Client: The target is a KipI-family sensor histidine kinase inhibitor from Alphaproteobacteria. Its site mixes oily and aromatic side chains with charged ones. How can a nanobody cover the former while satisfying the latter?

The target sequence is: MGAEAKPRYLPAGESALVVEFGQTIDPALHDRVLALDAAIAGARFEGVNETVPTYRSLMVHFDPGRWTMQALAEMLDRLETAHSPRAAPKRWRIPACYDPPFGEDLAEAAAILGVREDAIVAAHSGALFRVYMYGFAPGFMYLGGSFGGLPAELQISRRATPRPPAPPGSLLIAGGQALITGVAMPTGWYAIGRTPVKTFERRRERMFFADVGDEIVFEPIDAATFEIMSAAAEAGDLVAREDTLQDSNP

The starting nanobody is: DVQLVESGGGSVQAGGSLRLSCAASGKASSLQIMGWFRQAPGKEREGVAAGDFFFDLLYYADSVKGRFTVSLDNAENTVYLQMNSLKPEDTALYYCAATPPPIKFPLESVFYDYWGQGTQVTVSS

The two are predicted to dock like this:
């Protein structure tokens, strides 16, 4: 058992380089993505324009007038091996309503999984999630288990036929993943609840309140509380709550 | 482990149509994205079209928009490419590709884990 496996450096077009740490969805690989991202941010290289994290890779956009692919790869390889501390992740408590009229697909998911609806709710609200990436669709926050895979009660295969559009703030499960939607669109996921939280809000100082790598815990709320918090969120307020020292005892 | 099998390639006159299909087997129900790439002689491989099984989202290269249609069969883990109004410059080896995790750039080949052997499409003038 030696040092961590060396990443692959993969060109993407003429002005991006993908640093791939592995080919599985694994918190340890994602930790390496986050460490490299933090190291790049701290180094402030001229001609490195943007980074895009995924579950297992970091795409680095660069000015081809300032970097060759080879020179950038060599620099990142040296940087990746250096000690580069990253900030501790924040933990967010996110209100979630699983009660009617929300959780439209709970009964269907429970039947497919052979479990009770409240077992799905307990697994979802009891899990510690990590934000792994934001997807192509605006505000789509992809979640997985912070220390490993999700519980069996959340392990449902994607739909054979996509469902009609799930509204923004839908709490989705499929394929060993969880997701909070940012916009309505048709989906092969199962909608088990709704949050009043907006993952992306232009009127906030931080448009995406959670960073990739942050942790998520869902707190069940009733429909009446959902309506109050939804009105606040529509007014531009963040209704997710960051854990403090007083709140960090799980 | 996933295996991809393409079919439907062949030769056609300019203005004609072909339909490619690619069926995934093995752990295929975990796949998020399936897509089509092509490589003409002496050129780099380029993304053509892709579909997202989880969100029913479809993506197209500018060069094929309005002529090609990608579609998915979620139940059969299959992607199709309907190619209409074919031009000689569409001549290439067409590859099916797939990957389990979500990706932000569906026409970038670097993000795809699994690849088929390719099927030749030839468009004569």
């Amino acid at each position: 058992m030696g040092a961590e496996a060396k990443p692959r450096y993969l060109p993407a077009g003429e002005s991006a380089l993908v640093v791939e740490f592995g080919q599985t969805i694994d918190p340890a690989l994602h930790d390496r993505v986050l460490a490299l991202d933090a190291a790049i941010a701290g180094a402030r290289f001229e001609g490195v324009n943007e980074t895009v994290p995924t579950y297992r890779s970091l795409m680095v956009h660069f000015d081809p007038g300032r970097w060759t692919m080879q020179a950038l790869a060599e620099m990142l390889d040296r940087l990746e091996t250096a000690h580069s501390p990253r900030a501790a992740p924040k933990r967010w408590r996110i209100p979630a309503c699983y009660d009617p009229p929300f959780g439209e697909d709970l009964a269907e998911a429970a039947a497919i999984l052979g479990v009770r609806e409240d077992a799905i709710v307990a697994a979802h609200s009891g899990a510690l999630f990590r934000v792994y990436m934001y997807g192509f669709a605006p505000g789509f926050m992809y979640l997985g288990g912070s220390f490993g895979g999700l519980p069996a009660e959340l392990q449902i295969s994607r739909r054979a036929t996509p469902r009609p559009p799930a509204p923004p703030g839908s709490l989705l499960i499929a394929g060993g993943q969880a997701l909070i939607t940012g916009v309505a669109m048709p989906t092969g996921w199962y909608a088990i609840g709704r949050t009043p939280v907006k993952t992306f809000e232009r009127r906030r100082e931080r448009m995406f309140f959670a960073d990739v790598g942050d942790e998520i815990v869902f707190e069940p709320i009733d429909a009446a509380t959902f309506e109050i918090m939804s009105a606040a969120a529509e007014a531009g307020d963040l209704v997710a709550r960051e854990d403090t020292l007083q709140d960090s005892n799980p | 482990d996933v295996q991809l099998v393409e079919s439907g390639g062949g030769s056609v006159q300019a203005g004609g149509s072909l339909r490619l299909s690619c069926a995934a087997s093995g752990k295929a129900s975990s796949l998020q994205i399936m897509g089509w790439f092509r490589q003409a002689p002496g050129k780099e491989r380029e993304g053509v079209a892709a579909g997202d099984f989880f969100f029913d989202l479809l993506y197209y290269a500018d060069s094929v928009k309005g002529r090609f249609t990608v579609s998915l069969d979620n139940a059969e883990n299959t992607v199709y490419l309907q190619m209409n109004s074919l031009k000689p410059e569409d001549t290439a080896l067409y590859y099916c590709a797939a990957t389990p995790p979500p990706i932000k750039f569906p026409l970038e080949s670097v993000f795809y884990d699994y690849w088929g052997q390719g099927t030749q499409v030839t468009v004569s003038s």

Consultant: We can compare each trial with the parent, the best design so far, numbering each chain sequentially rather than by an antibody scheme. All structures and outcomes here are computed predictions, untested by experiment.

Client: Is F55Y, in CDR2, beneficial for binding?

Consultant: No, it is predicted to be detrimental. Like phenylalanine, tyrosine packs against target Phe140, Tyr142, Leu179, Met185 and Trp189. Its hydroxyl hydrogen-bonds to Tyr142, but extra bulk and polarity may suit this oily pocket poorly.

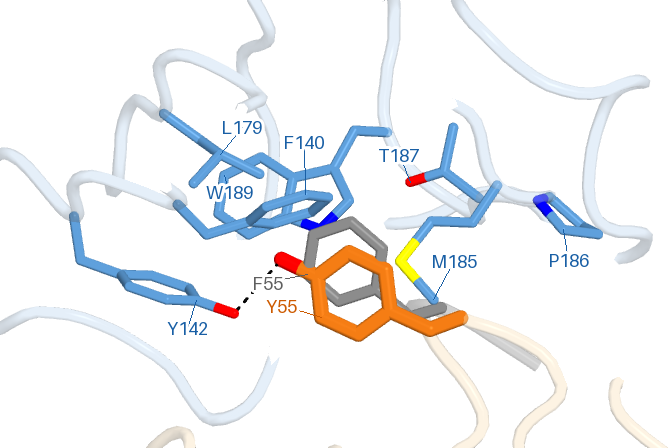
F55Y near target Phe140 and Tyr142, with the old side chain gray, the new orange and target residues blue. In every panel, a dashed line is a polar contact in that particular model; the description keeps to bonds found in a majority of the models.

Client: With F55M and K104G, does the binder hold on differently?

Consultant: Not really, by prediction, so the parent stays. Methionine keeps much of the pocket, trading target Tyr142 and Met185 for Pro186. In CDR3, glycine gives up lysine's contact with target Val52. The effects could offset each other.

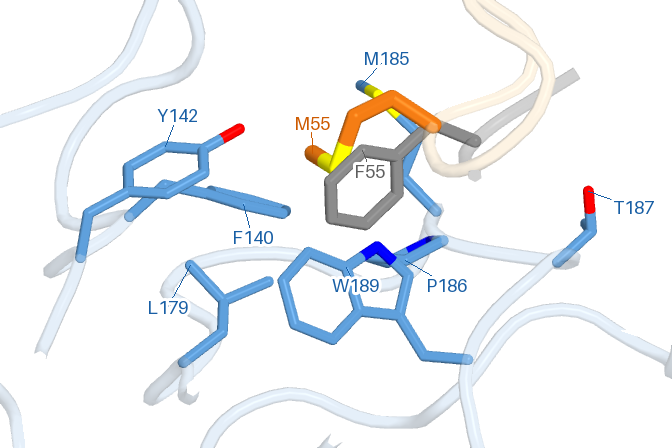
F55M with target Phe140, Leu179 and Trp189.

Client: Would binding suffer with F105H, in CDR3?

Consultant: Yes, severely, in the prediction. Both rings rest on target Met59, so contacts alone don't explain it. Histidine's polarity probably suits that greasy neighbor poorly.

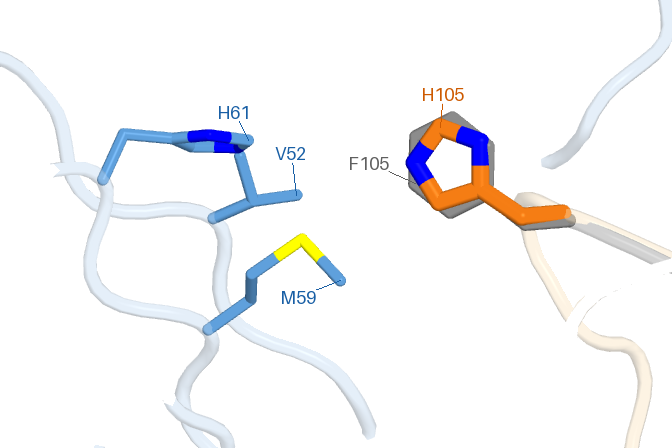
F105H with target Val52, Met59 and His61.

Client: Is V110K, in CDR3, an upgrade?

Consultant: No, it's a large predicted downgrade. Valine sits against target Leu10 and Val18. Lysine keeps Leu10 and hydrogen-bonds to the target's Pro11 backbone, but leaves Val18. A long, charged side chain seems mismatched to these nonpolar strand residues.

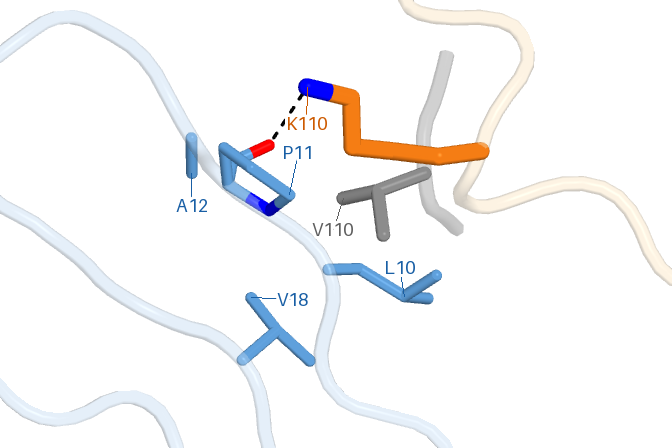
V110K with target Leu10, Pro11 and Val18.

Client: Do L31I and D113T benefit binding?

Consultant: They are predicted to be inconsequential. CDR1 position 31 bonds to target Arg158 through its backbone either way. In CDR3, threonine exchanges aspartate's salt bridge with target Arg56 for a hydrogen bond to Gln23, and removes a like charge near target Glu20. Those changes may cancel.

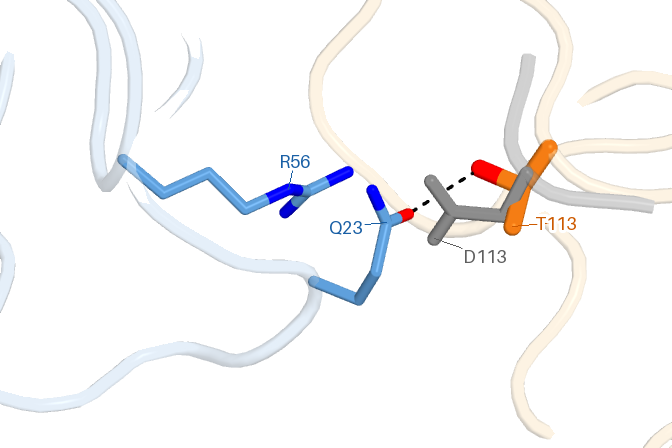
D113T with target Gln23 and Arg56.

Client: If we swap in F54L and P102I, does the grip change?

Consultant: Yes, the modelled binder loses hold badly. The parent's Phe54, in CDR2, lies against target Arg158 and Trp189, and its Pro102, in CDR3, against target Tyr55, Met133 and Tyr142. The variant has no reliable pose, so neither its contacts nor the culprit can be identified.

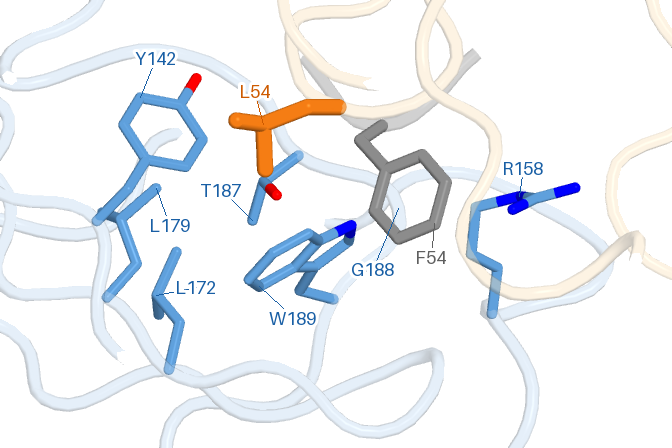
F54L with target Tyr142, Arg158 and Trp189.

Client: Would S29Q, in CDR1, hurt binding?

Consultant: No, it is expected to hold steady. Serine only grazes target Ser157 and Arg158. Glutamine's hydrogen bond to Arg158 comes from its backbone, so the longer side chain apparently adds little.

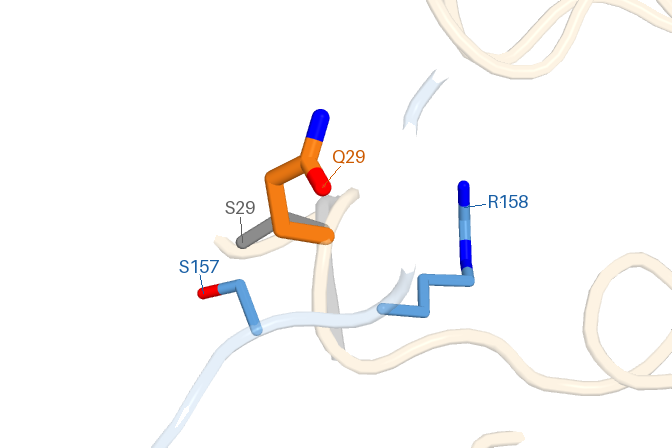
S29Q with target Ser157 and Arg158.

Client: Are F54M and D56G an upgrade?

Consultant: No, they're a predicted sideways move. Methionine leaves target Arg158 for Tyr142 but retains Trp189 and the backbone pairing with Gly188, perhaps the essentials here. Neither residue at binder position 56 makes steady contact.

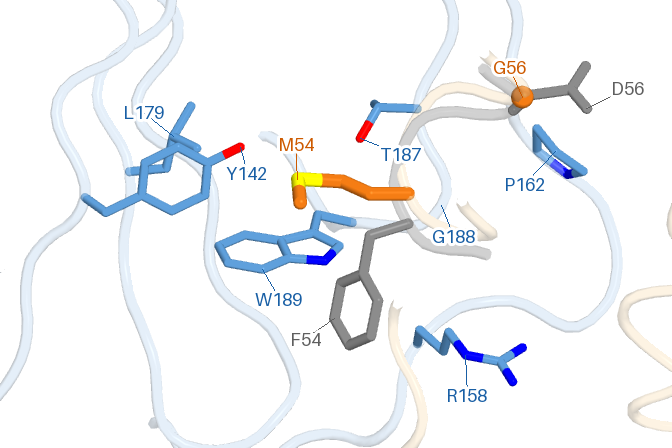
F54M and D56G with target Tyr142, Gly188 and Trp189.

Client: Can F55L be regarded as beneficial?

Consultant: Yes, it is predicted to help, and it becomes the parent. Leucine touches less than phenylalanine, keeping target Phe140 and Met185, while binder Pro102 gains target Gln177. A smaller hydrophobe may let the neighboring loops settle better.

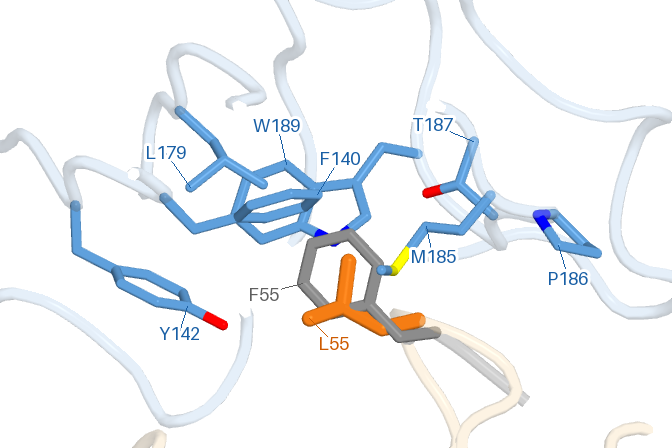
F55L with target Phe140, Leu179 and Met185.

Client: Does F54E change the hold?

Consultant: Yes, the computed hold weakens. Glutamate forms a salt bridge with target Arg158 and a hydrogen bond to Trp189, but loses phenylalanine's packing on Ala174, Gly175 and Trp189. Binder Ala28 and Asn74 also lose backbone bonds to Arg158. The charge pair apparently cannot repay that.

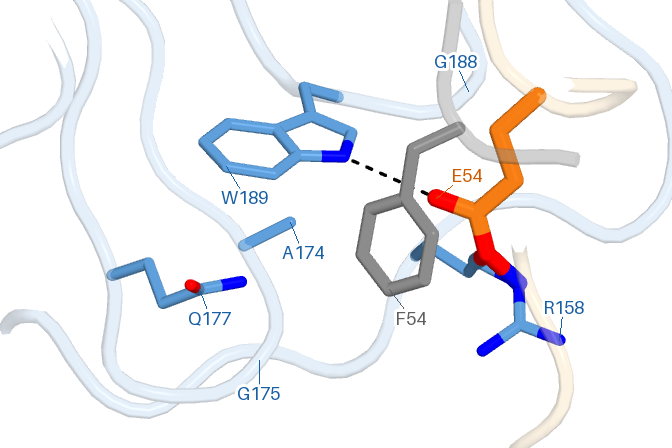
F54E with target Arg158, Ala174 and Trp189.

Client: Would binding suffer with D56P and F105N?

Consultant: Yes, it is predicted to suffer. In this parent, Asp56 touches target Pro162 and Pro186; proline keeps only Pro186. Asparagine abandons phenylalanine's contacts with target Val52 and Met59. That echoes the histidine result, though either mutation could be responsible.

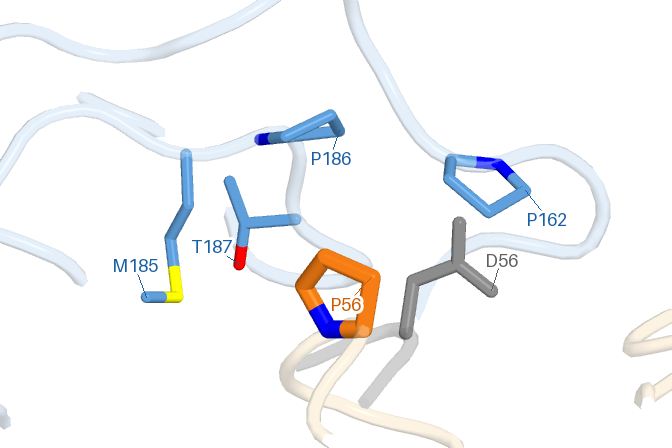
D56P with target Pro162 and Pro186.

Client: Is L55W an upgrade?

Consultant: No, it's a predicted downgrade. Tryptophan spreads beyond leucine's contacts to target Phe136, Leu179, Thr187 and Trp189, and hydrogen-bonds to Tyr142. Meanwhile binder Tyr59 loses target Phe136, and binder Pro101 loses target Ile25 and Arg56. The bulk probably displaces other loops.

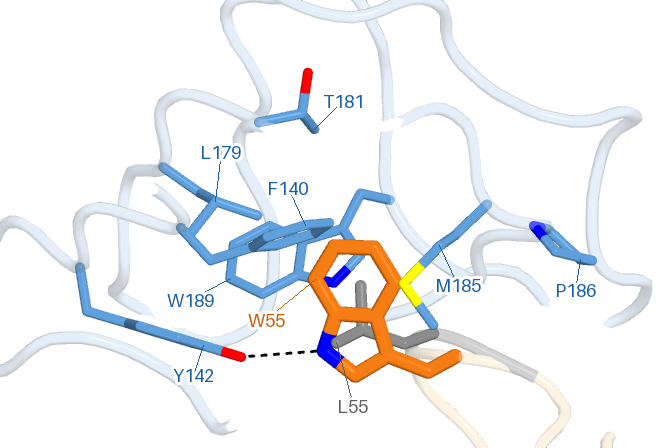
L55W with target Phe140, Tyr142 and Trp189.

Client: Are Y59M and V110W beneficial?

Consultant: No, they are predicted to be highly detrimental. In CDR2, methionine preserves tyrosine's contact with target Phe136. Tryptophan, like lysine earlier, leaves target Val18 and bonds to the Pro11 backbone. Excess size at 110 is a plausible cause, but Y59M may contribute.

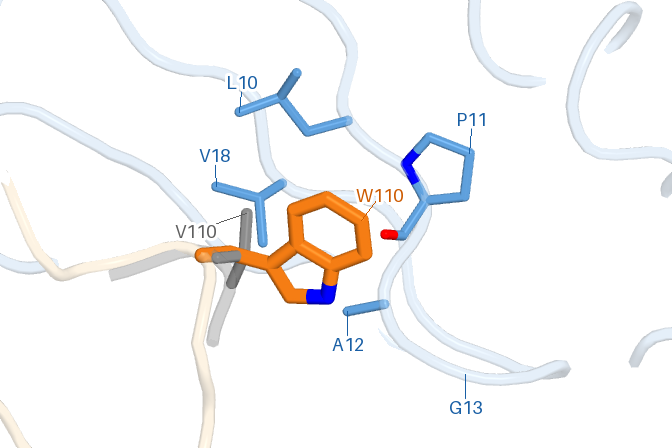
V110W with target Leu10, Pro11 and Val18.

Client: With P101I and F111Y, both in CDR3, is the hold different?

Consultant: Yes, the modelled hold improves, and both are carried forward. Isoleucine keeps proline's contacts with target Ile25 and Arg56 and adds Tyr55. Tyrosine stays on target Met59 but exchanges Val18 for the more polar Thr54. Either could supply the gain.

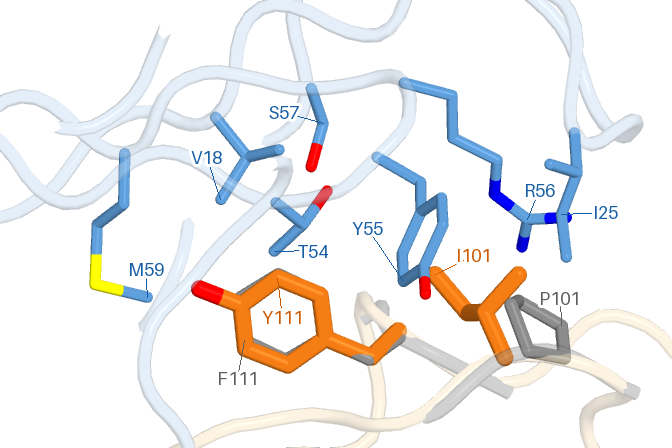
P101I and F111Y with target Thr54, Tyr55, Arg56 and Met59.

Client: Would F54L alone hurt this parent?

Consultant: No, predicted binding holds steady. Leucine loses target Ala174 and Gly175 but retains Arg158, Trp189 and the Gly188 backbone pairing. This casts suspicion on P102I in the earlier pair, although the parent differed then.

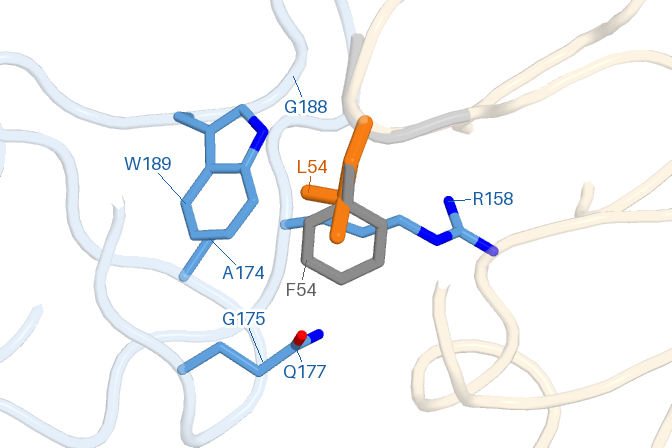
F54L with target Arg158, Gly188 and Trp189.

Client: Is I103P, in CDR3, an upgrade?

Consultant: Yes, it's a predicted upgrade and the new parent. Both residues merely brush target Met133. However, binder Thr99 gains a hydrogen bond to target Arg56, and binder Ile101 reaches target Gln23 and Thr24. Proline restricts the backbone and may steady a favorable loop shape.

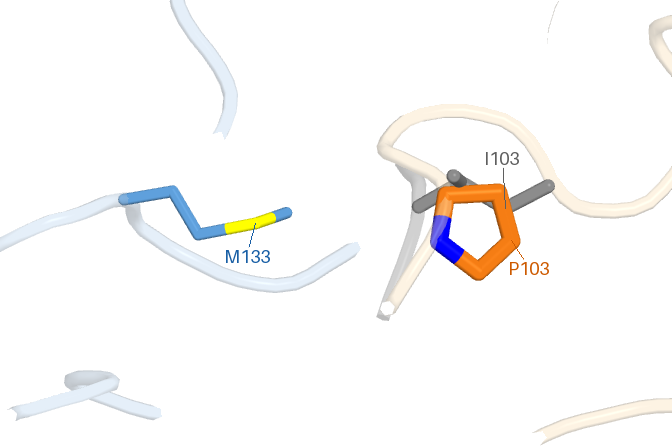
I103P with target Met133.

Client: Do I101Q and F105I benefit binding?

Consultant: No, the prediction is unfavorable. Glutamine keeps isoleucine's packing on target Tyr55 and Arg56, adding hydrogen bonds to Arg56 and the Gln23 backbone. Isoleucine at 105 retains target Met59 but loses phenylalanine's contact with Phe136. Lost ring coverage may matter, but the mutations aren't separated.

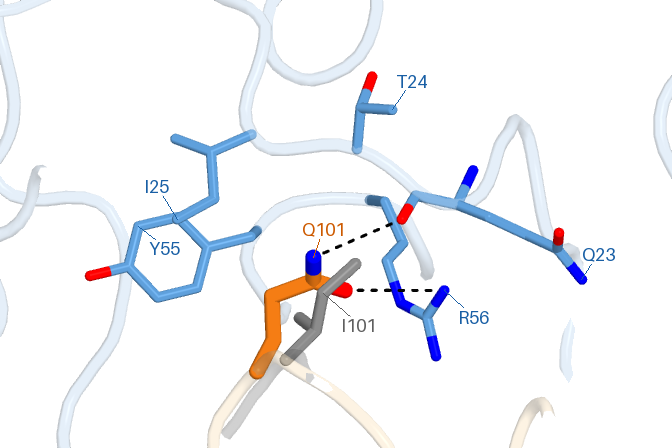
I101Q with target Gln23, Tyr55 and Arg56.

Client: Which design comes out best overall?

Consultant: The one carrying F55L, P101I, I103P and F111Y. It is predicted to bind far better than the start, with a confidently modelled interface.

Its sequence is: DVQLVESGGGSVQAGGSLRLSCAASGKASSLQIMGWFRQAPGKEREGVAAGDFFLDLLYYADSVKGRFTVSLDNAENTVYLQMNSLKPEDTALYYCAATPIPPKFPLESVYYDYWGQGTQVTVSS

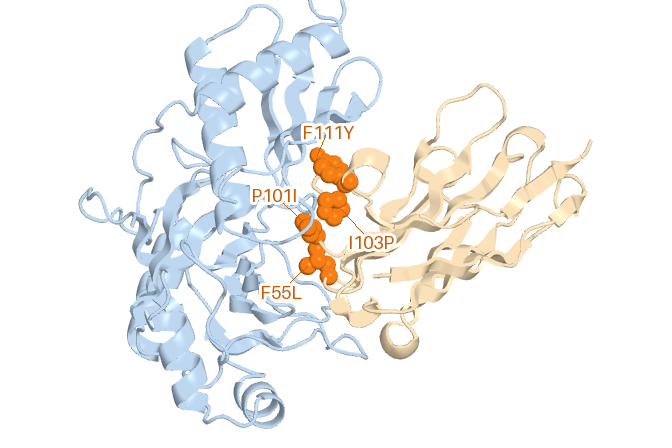
The final complex, with the target pale blue, the binder pale orange and side chains differing from the start as orange spheres.

Client: What does this target want from a binder?

Consultant: The predictions favor well-fitted nonpolar side chains over extra bulk or hydrogen bonds. In CDR2, position 54 takes phenylalanine or leucine against target Trp189, with its backbone paired to Gly188. Position 55 prefers leucine against target Phe140 and Met185. CDR1 backbone groups and framework Asn77 supply hydrogen bonds to target Arg158.

In CDR3, they favor Phe105 on target Met59 and Phe136, compact Val110 on target Leu10 and Val18, and Pro103, probably for loop shape. Ile101 and Tyr111 are supported as a pair around target Tyr55 and Thr54, and Pro102 looks worth keeping. Avoid glutamate at 54, tyrosine or tryptophan at 55, polar replacements at 105, and long or bulky side chains at 110.